The surface this minibinder covers on its target, a DUF4258 domain-containing protein from Rhodospirillales, consists of an exposed strand edge and the helices and loops beside it. Aromatic and aliphatic side chains lie there among charged ones, many of them acidic.

The target sequence is: MVDPKIFQRPVDLGRDLLRTDEAERVIRQRAADTKNVEFRLHAFDRMEEREEQEALNTEDALDILRTGFVLAAPEKARNGWKCKVVKNILGNRDAGVVTIILTDSGALRILTVEWEDW

The 89-residue binder starts as: NDDEEGDGGANNALPADVVLAGMNFLDRQPLPESPAEIEVLFEEVYDVLVRDVIEFQGGRPATDRQKEVARKFAAKFVKIFIARRRRQQ

Structure prediction before any mutation:
Amino acid sequence: MVDPKIFQRPVDLGRDLLRTDEAERVIRQRAADTKNVEFRLHAFDRMEEREEQEALNTEDALDILRTGFVLAAPEKARNGWKCKVVKNILGNRDAGVVTIILTDSGALRILTVEWEDW
Amino acid sequence: NDDEEGDGGANNALPADVVLAGMNFLDRQPLPESPAEIEVLFEEVYDVLVRDVIEFQGGRPATDRQKEVARKFAAKFVKIFIARRRRQQ
Repeated sequence: MVDPKIFQRPVDLGRDLLRTDEAERVIRQRAADTKNVEFRLHAFDRMEEREEQEALNTEDALDILRTGFVLAAPEKARNGWKCKVVKNILGNRDAGVVTIILTDSGALRILTVEWEDW
Repeated sequence: NDDEEGDGGANNALPADVVLAGMNFLDRQPLPESPAEIEVLFEEVYDVLVRDVIEFQGGRPATDRQKEVARKFAAKFVKIFIARRRRQQ
């Protein structure tokens, strides 16, 4: 069944350029369903290696993808678009998630979860 | 392996719900105090990833590749868990 109230067209990920607002929209749309998100093995290495009083976890990364902002231009990668999503965490600092918008699937792959002020 | 080549390889990623299950299980565990206890914890995390999530959700036995990836993640999760607990002491 088709929803007649869809007001936005899908973003064309095959173009040479992807704007920050387009990337942000795709990321939020995909991250709304946890089943579209996957983590690479090393995504939390920054949390392991840093002497942080507070470490970002899996739920923090999902929240950042869902409500954060893409401020730097996405970079074309072999399998999609590499983007950084940033969010100011209340009572804390700016946090970021480096993710790939995968062009071969409807998924996001989280590459790195990190604090931005280090 | 850095960010631009990979993704850590397409072969080394797990869905977020599998990762959540493993980390949530670990959050409820005591800190292991010996190499033997670390090995037990690793096996328990591995079983959560494979049996309780991958096989349960898939309705079939995990493939050899899924098991290999799960072993890598279980080892990583246990290492991070121990490091974080020691910093809290």

All structures here, and all verdicts on whether a swap helps, harms or preserves binding, are computed rather than measured. Each mutant is built on and compared with the incumbent, the best design up to that point.

At the outset, binder N12, L14 and A16, in and around a short strand, form backbone hydrogen bonds with target L41, F39 and V37. The binder's first helix lies against target F39, T58 and E59, while its third runs past target L41, D45 and E48.

A10R/L14W is predicted to be severely damaging. Binder position 10, in the opening loop, only grazes target R109 as either alanine or arginine, and the tryptophan on the strand keeps leucine's backbone bond to target F39. Elsewhere, binder F73 loses target R40, while binder R84 gains a salt bridge to target D60. These contacts do not explain so large a loss.

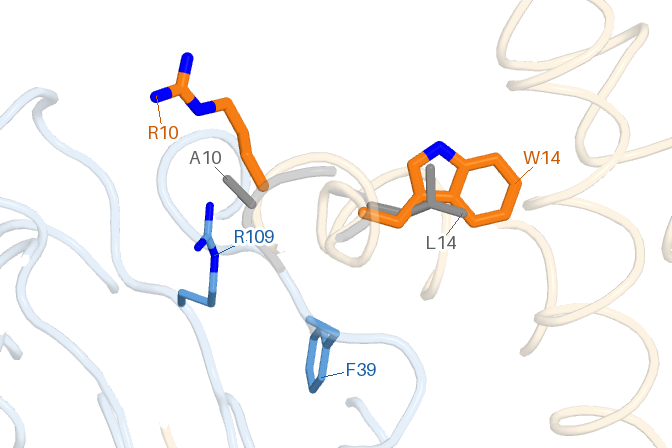
L14W and A10R near target F39 and R109, with old side chains in gray, new ones in orange and target residues in blue. These views use one predicted model apiece and draw its polar contacts as dashes; the text follows the consensus of the predictions, so the two can differ.

A10W/D17H/F73Y underperforms badly in silico. The loop tryptophan finds no lasting partner, and the histidine in the first helix exchanges a glancing contact with target T34 for packing against K35. In the third helix, the tyrosine retains target R40 and L41, adds F44, and hydrogen-bonds to the backbone of F39 and L41. Burying its hydroxyl may cost more than those bonds repay, but any of the three swaps could be responsible.

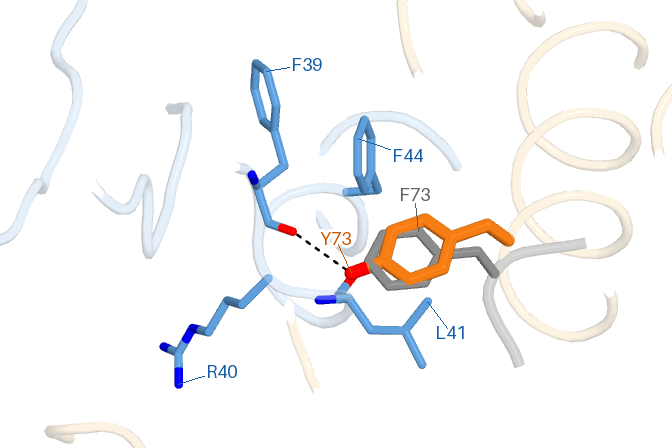
F73Y beside target F39, R40, L41 and F44.

With A16N/K76L, predicted affinity is lower. Asparagine, at the start of the first helix, preserves alanine's contacts with target V37 and F39. Leucine in the third helix keeps target L41 and reaches F44, but cannot reproduce lysine's salt bridges to target D45 and E48. The binder also shifts on the surface. Lost charge pairing and crowding at position 16 are both plausible causes.

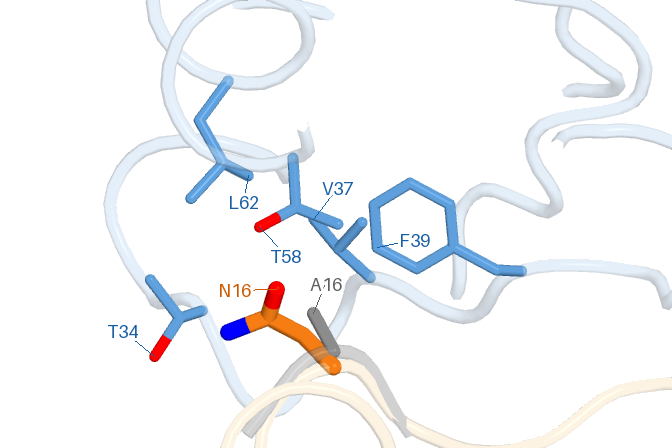
A16N among target T34, V37, F39, T58 and L62.

V19E/K79R is predicted to destabilize the complex greatly. In the incumbent, V19 of the first helix rests against target F39 and T58, and K79 of the third pairs with target E48. The mutant cannot be placed reliably, so its contacts are unknown. Since arginine conserves the positive charge, the likelier culprit is a carboxylate introduced where valine meets an aromatic ring.

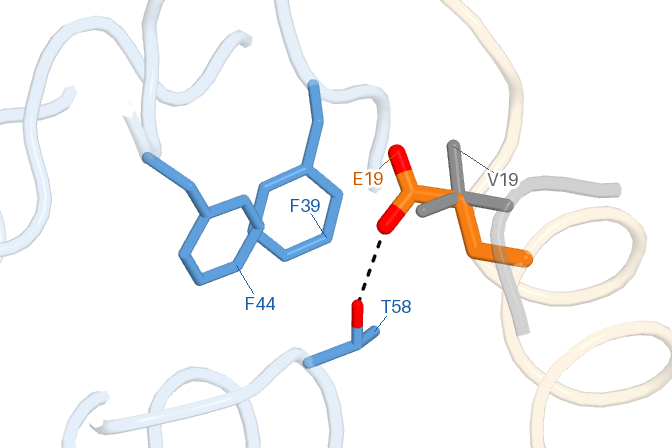
V19E with target F39, F44 and T58.

T63S/Q66E/A70V outperforms the starting design in silico and becomes the incumbent. Binder position 63 lies in the loop before the third helix, and 66 and 70 lie within that helix; none has a steady target contact before or after. A hydrogen bond appears from the backbone of binder G8 to target R109. The benefit may come indirectly, through the binder's own fold, and cannot be assigned to one swap.

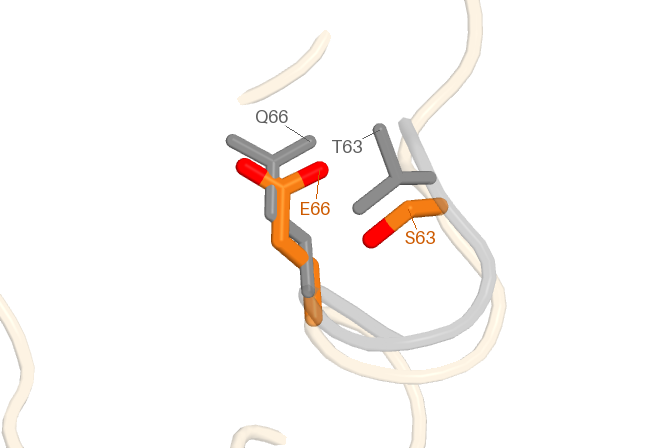
T63S and Q66E, with no target residue close enough to draw.

F73Q is predicted to be highly damaging. The incumbent's phenylalanine spans target F39, R40 and L41, whereas glutamine holds only L41, and binder K79 also stops packing against target E48. This single swap suggests that the site needs a broad nonpolar face, which a flexible amide cannot supply.

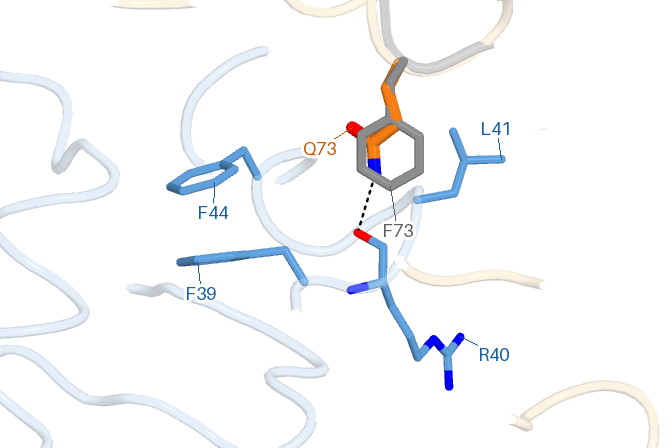
F73Q alongside target F39, R40, L41 and F44.

A16K lowers predicted affinity sharply. Alanine nestles against target V37 and F39 while its backbone bonds to V37; with lysine, no dependable binding arrangement emerges. Where two backbones approach this closely, there is probably little room for a long, charged side chain, a reading that also fits the milder loss in the mutant containing A16N.

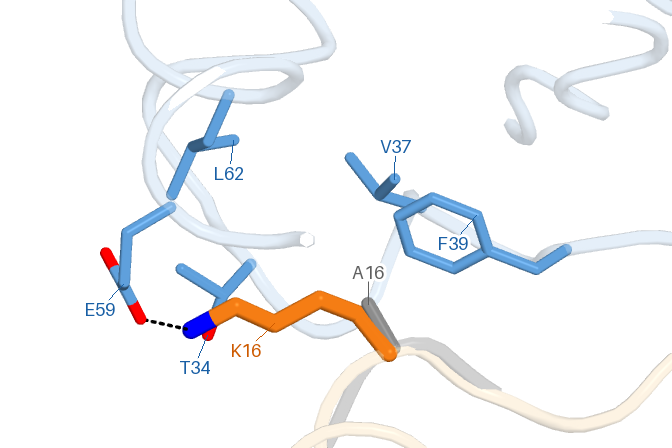
A16K among target T34, V37, F39, E59 and L62.

V19L/K79E underperforms the incumbent in silico. Leucine maintains valine's contacts with target F39 and T58, but glutamate gives up lysine's salt bridge to target E48 and finds no replacement. Binder K76 also loses its bridge to E48 and its packing against target L41, although the first helix gains contacts. Repulsion from the acidic patch is a reasonable inference, and leucine's extra bulk may contribute.

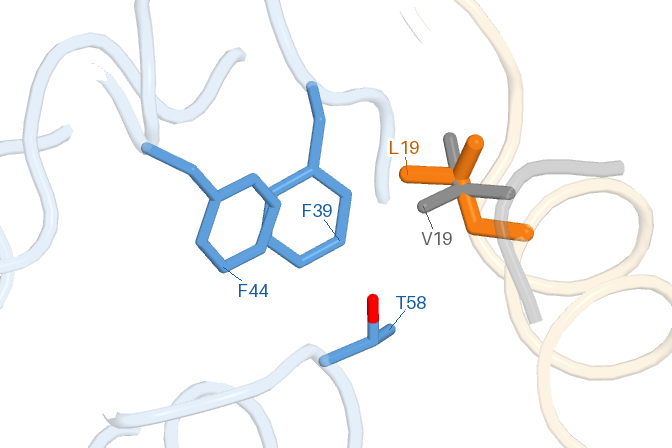
V19L with target F39, F44 and T58.

For D7Q/L14Y, predicted affinity is much lower. In the opening loop, residue 7 trades faint contacts with target I100 and L111 for one with R78, staying near N79, and the backbone bond to target R109 passes from binder G8 to G6. Tyrosine preserves the strand's bond to target F39. The contacts offer no clear cause, but both mutants with a large aromatic at binder position 14 fare poorly, which casts suspicion on that change.

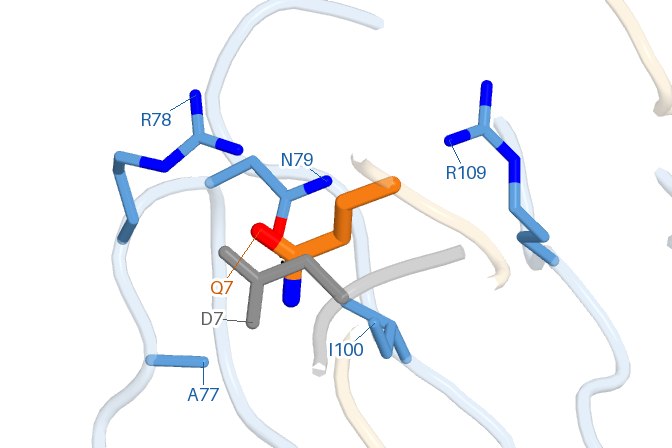
D7Q near target A77, R78, N79, I100 and R109.

A13S/M23F is predicted to stabilize the complex, and both swaps are carried forward. On the strand, serine keeps alanine's contact with target E38 and brings a hydroxyl to a polar neighborhood. In the first helix, a methionine that merely brushes target T58 becomes a phenylalanine lying against target F44. Aromatic packing is an attractive explanation, though the two swaps are not tested apart.

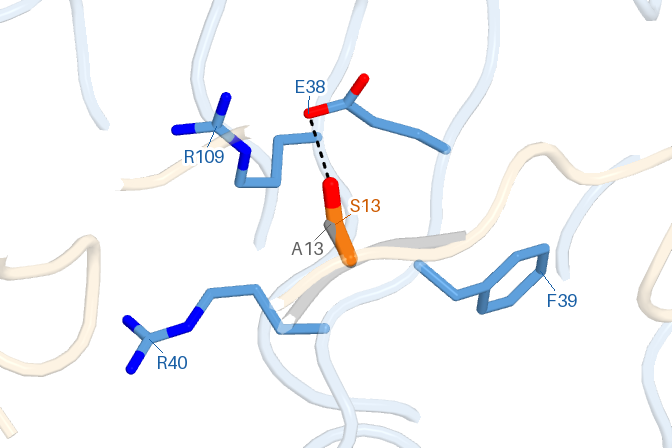
A13S beside target E38, F39, R40 and R109.

A10R/R87M is predicted to be tolerated, with no gain to displace the incumbent. The loop arginine has no persistent partner. Near the end of the third helix, methionine loses arginine's contact with target E51 and only skims E52, while binder R84 picks up target A55. Both swapped positions seem peripheral, and the tolerance of A10R here points toward L14W as the trouble in their earlier pairing.

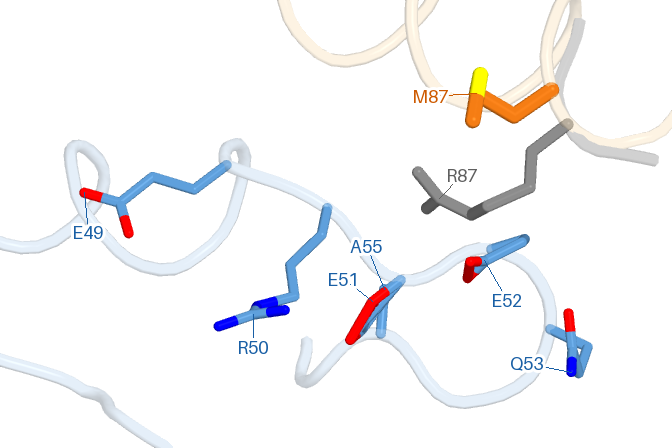
R87M near target E51, E52, Q53 and A55.

E5I/F73D/K76N is predicted to destabilize the complex severely. Binder loop residue 5 moves from a marginal contact with target R40 to one with R78. Aspartate at 73 scarcely reaches target L41, where phenylalanine covers F39, R40, L41 and F44. Asparagine at 76 hydrogen-bonds to target D45 but forfeits lysine's packing and salt bridges. Binder V19 and F77 also lose target F44, so nonpolar cover and charge pairing appear to erode together.

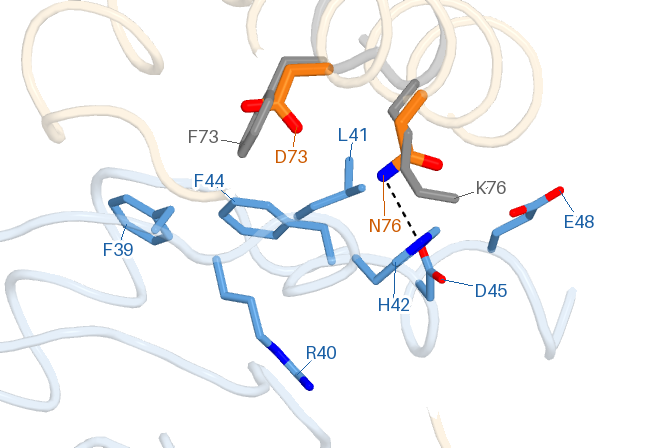
K76N and F73D with target F39, R40, L41, F44, D45 and E48.

G9D leaves predicted affinity essentially unchanged and is not kept. Glycine lightly touches target R109, and aspartate lightly touches target H42 instead. No salt bridge forms despite the nearby target arginines, consistent with a loosely engaged loop position.

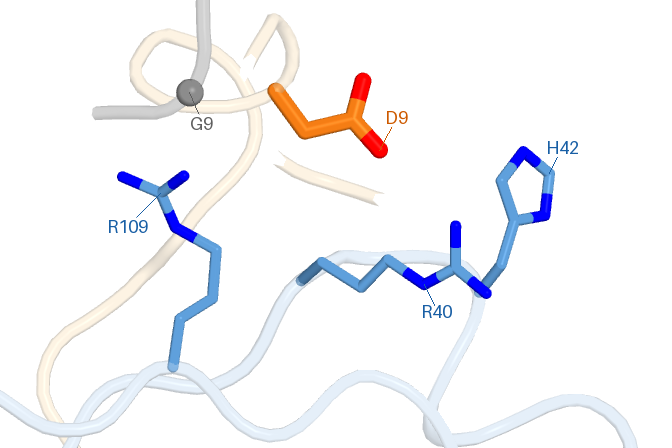
G9D near target R40, H42 and R109.

I80A is predicted to be damaging. Isoleucine in the third helix leans on target F44 and E48, while alanine hardly reaches E48. The loss spreads along that helix: binder F73 parts from target F39, F77 from target F44, and R84 from the backbone of target L56. Bulk at position 80 apparently helps seat its neighbors.

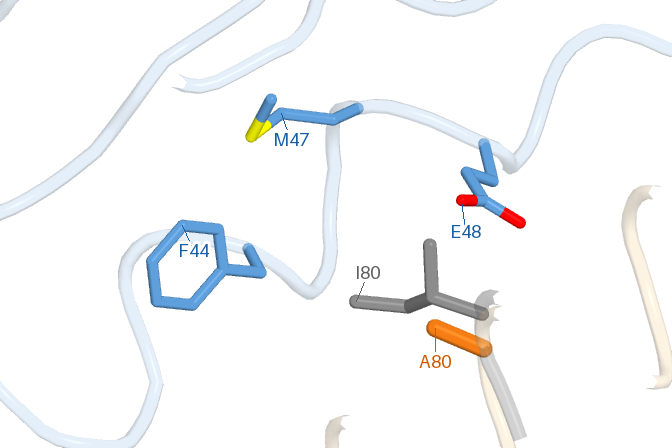
I80A with target F44, M47 and E48.

E4R/I80L performs on a par with the incumbent in silico, and the incumbent stays. Binder loop position 4 has no stable target contact with either charge. Leucine reproduces isoleucine's contacts with target F44 and E48. Set beside the alanine result, this suggests that nonpolar volume matters more at position 80 than the place where the side chain branches.

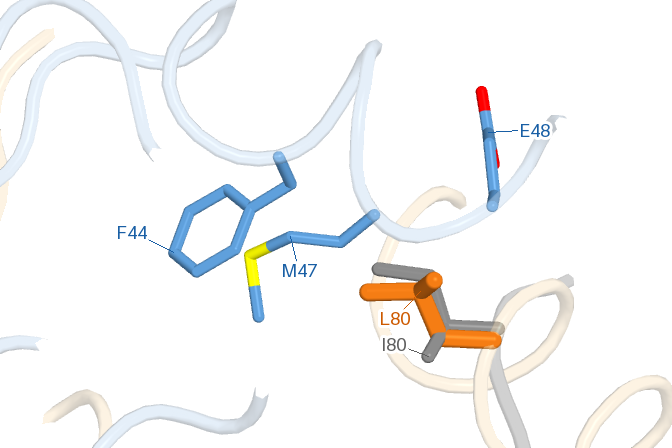
I80L with target F44, M47 and E48.

E55K is predicted to be advantageous and is adopted. This position in the binder's second helix makes no sustained target contact as either residue. Elsewhere, binder R84 gains target A55 and binder F73 loses target F39, which does not obviously account for the improvement. The charge reversal may act through longer-range electrostatics or within the binder itself.

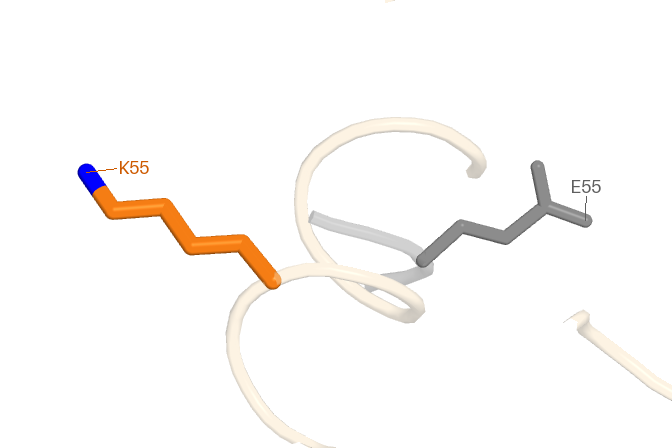
E55K, with the old binder laid onto the new pose and no target residue close enough to draw.

The best design overall carries A13S/M23F/E55K/T63S/Q66E/A70V and far outperforms the starting design in silico. Its sequence is: NDDEEGDGGANNSLPADVVLAGFNFLDRQPLPESPAEIEVLFEEVYDVLVRDVIKFQGGRPASDREKEVVRKFAAKFVKIFIARRRRQQ

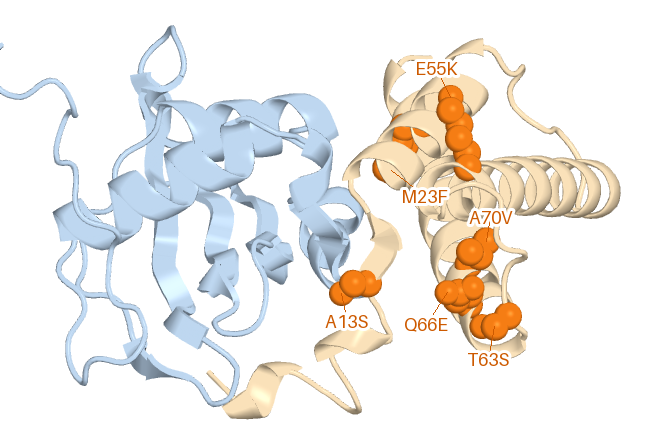
The whole final complex, with the target in pale blue, the binder in pale orange and side chains that differ from the start as orange spheres.

The predictions favor a binder that pairs with the target's strand edge through the backbone of positions 12, 14 and 16. They favor a small residue such as alanine at 16 and keeping leucine at 14. Serine suits position 13, where it hydrogen-bonds to target E38 and R109 in the confidently modelled final complex. Target F39, L41 and F44 call for nonpolar cover, supplied by binder V19, F23, F73 and F77 and by isoleucine or leucine at 80. Beside that patch, binder K76 and K79 answer the negative charge of target D45 and E48. Away from direct contact, the predictions prefer binder K55 and, as a group, S63, E66 and V70.

The clearest things to avoid, each shown by a single swap, are lysine at binder position 16, glutamine at 73 and alanine at 80. Combined swaps also argue, less directly, against large aromatics at 14, acids at 19 or 79, tyrosine or aspartate at 73, and removing the positive charge at 76.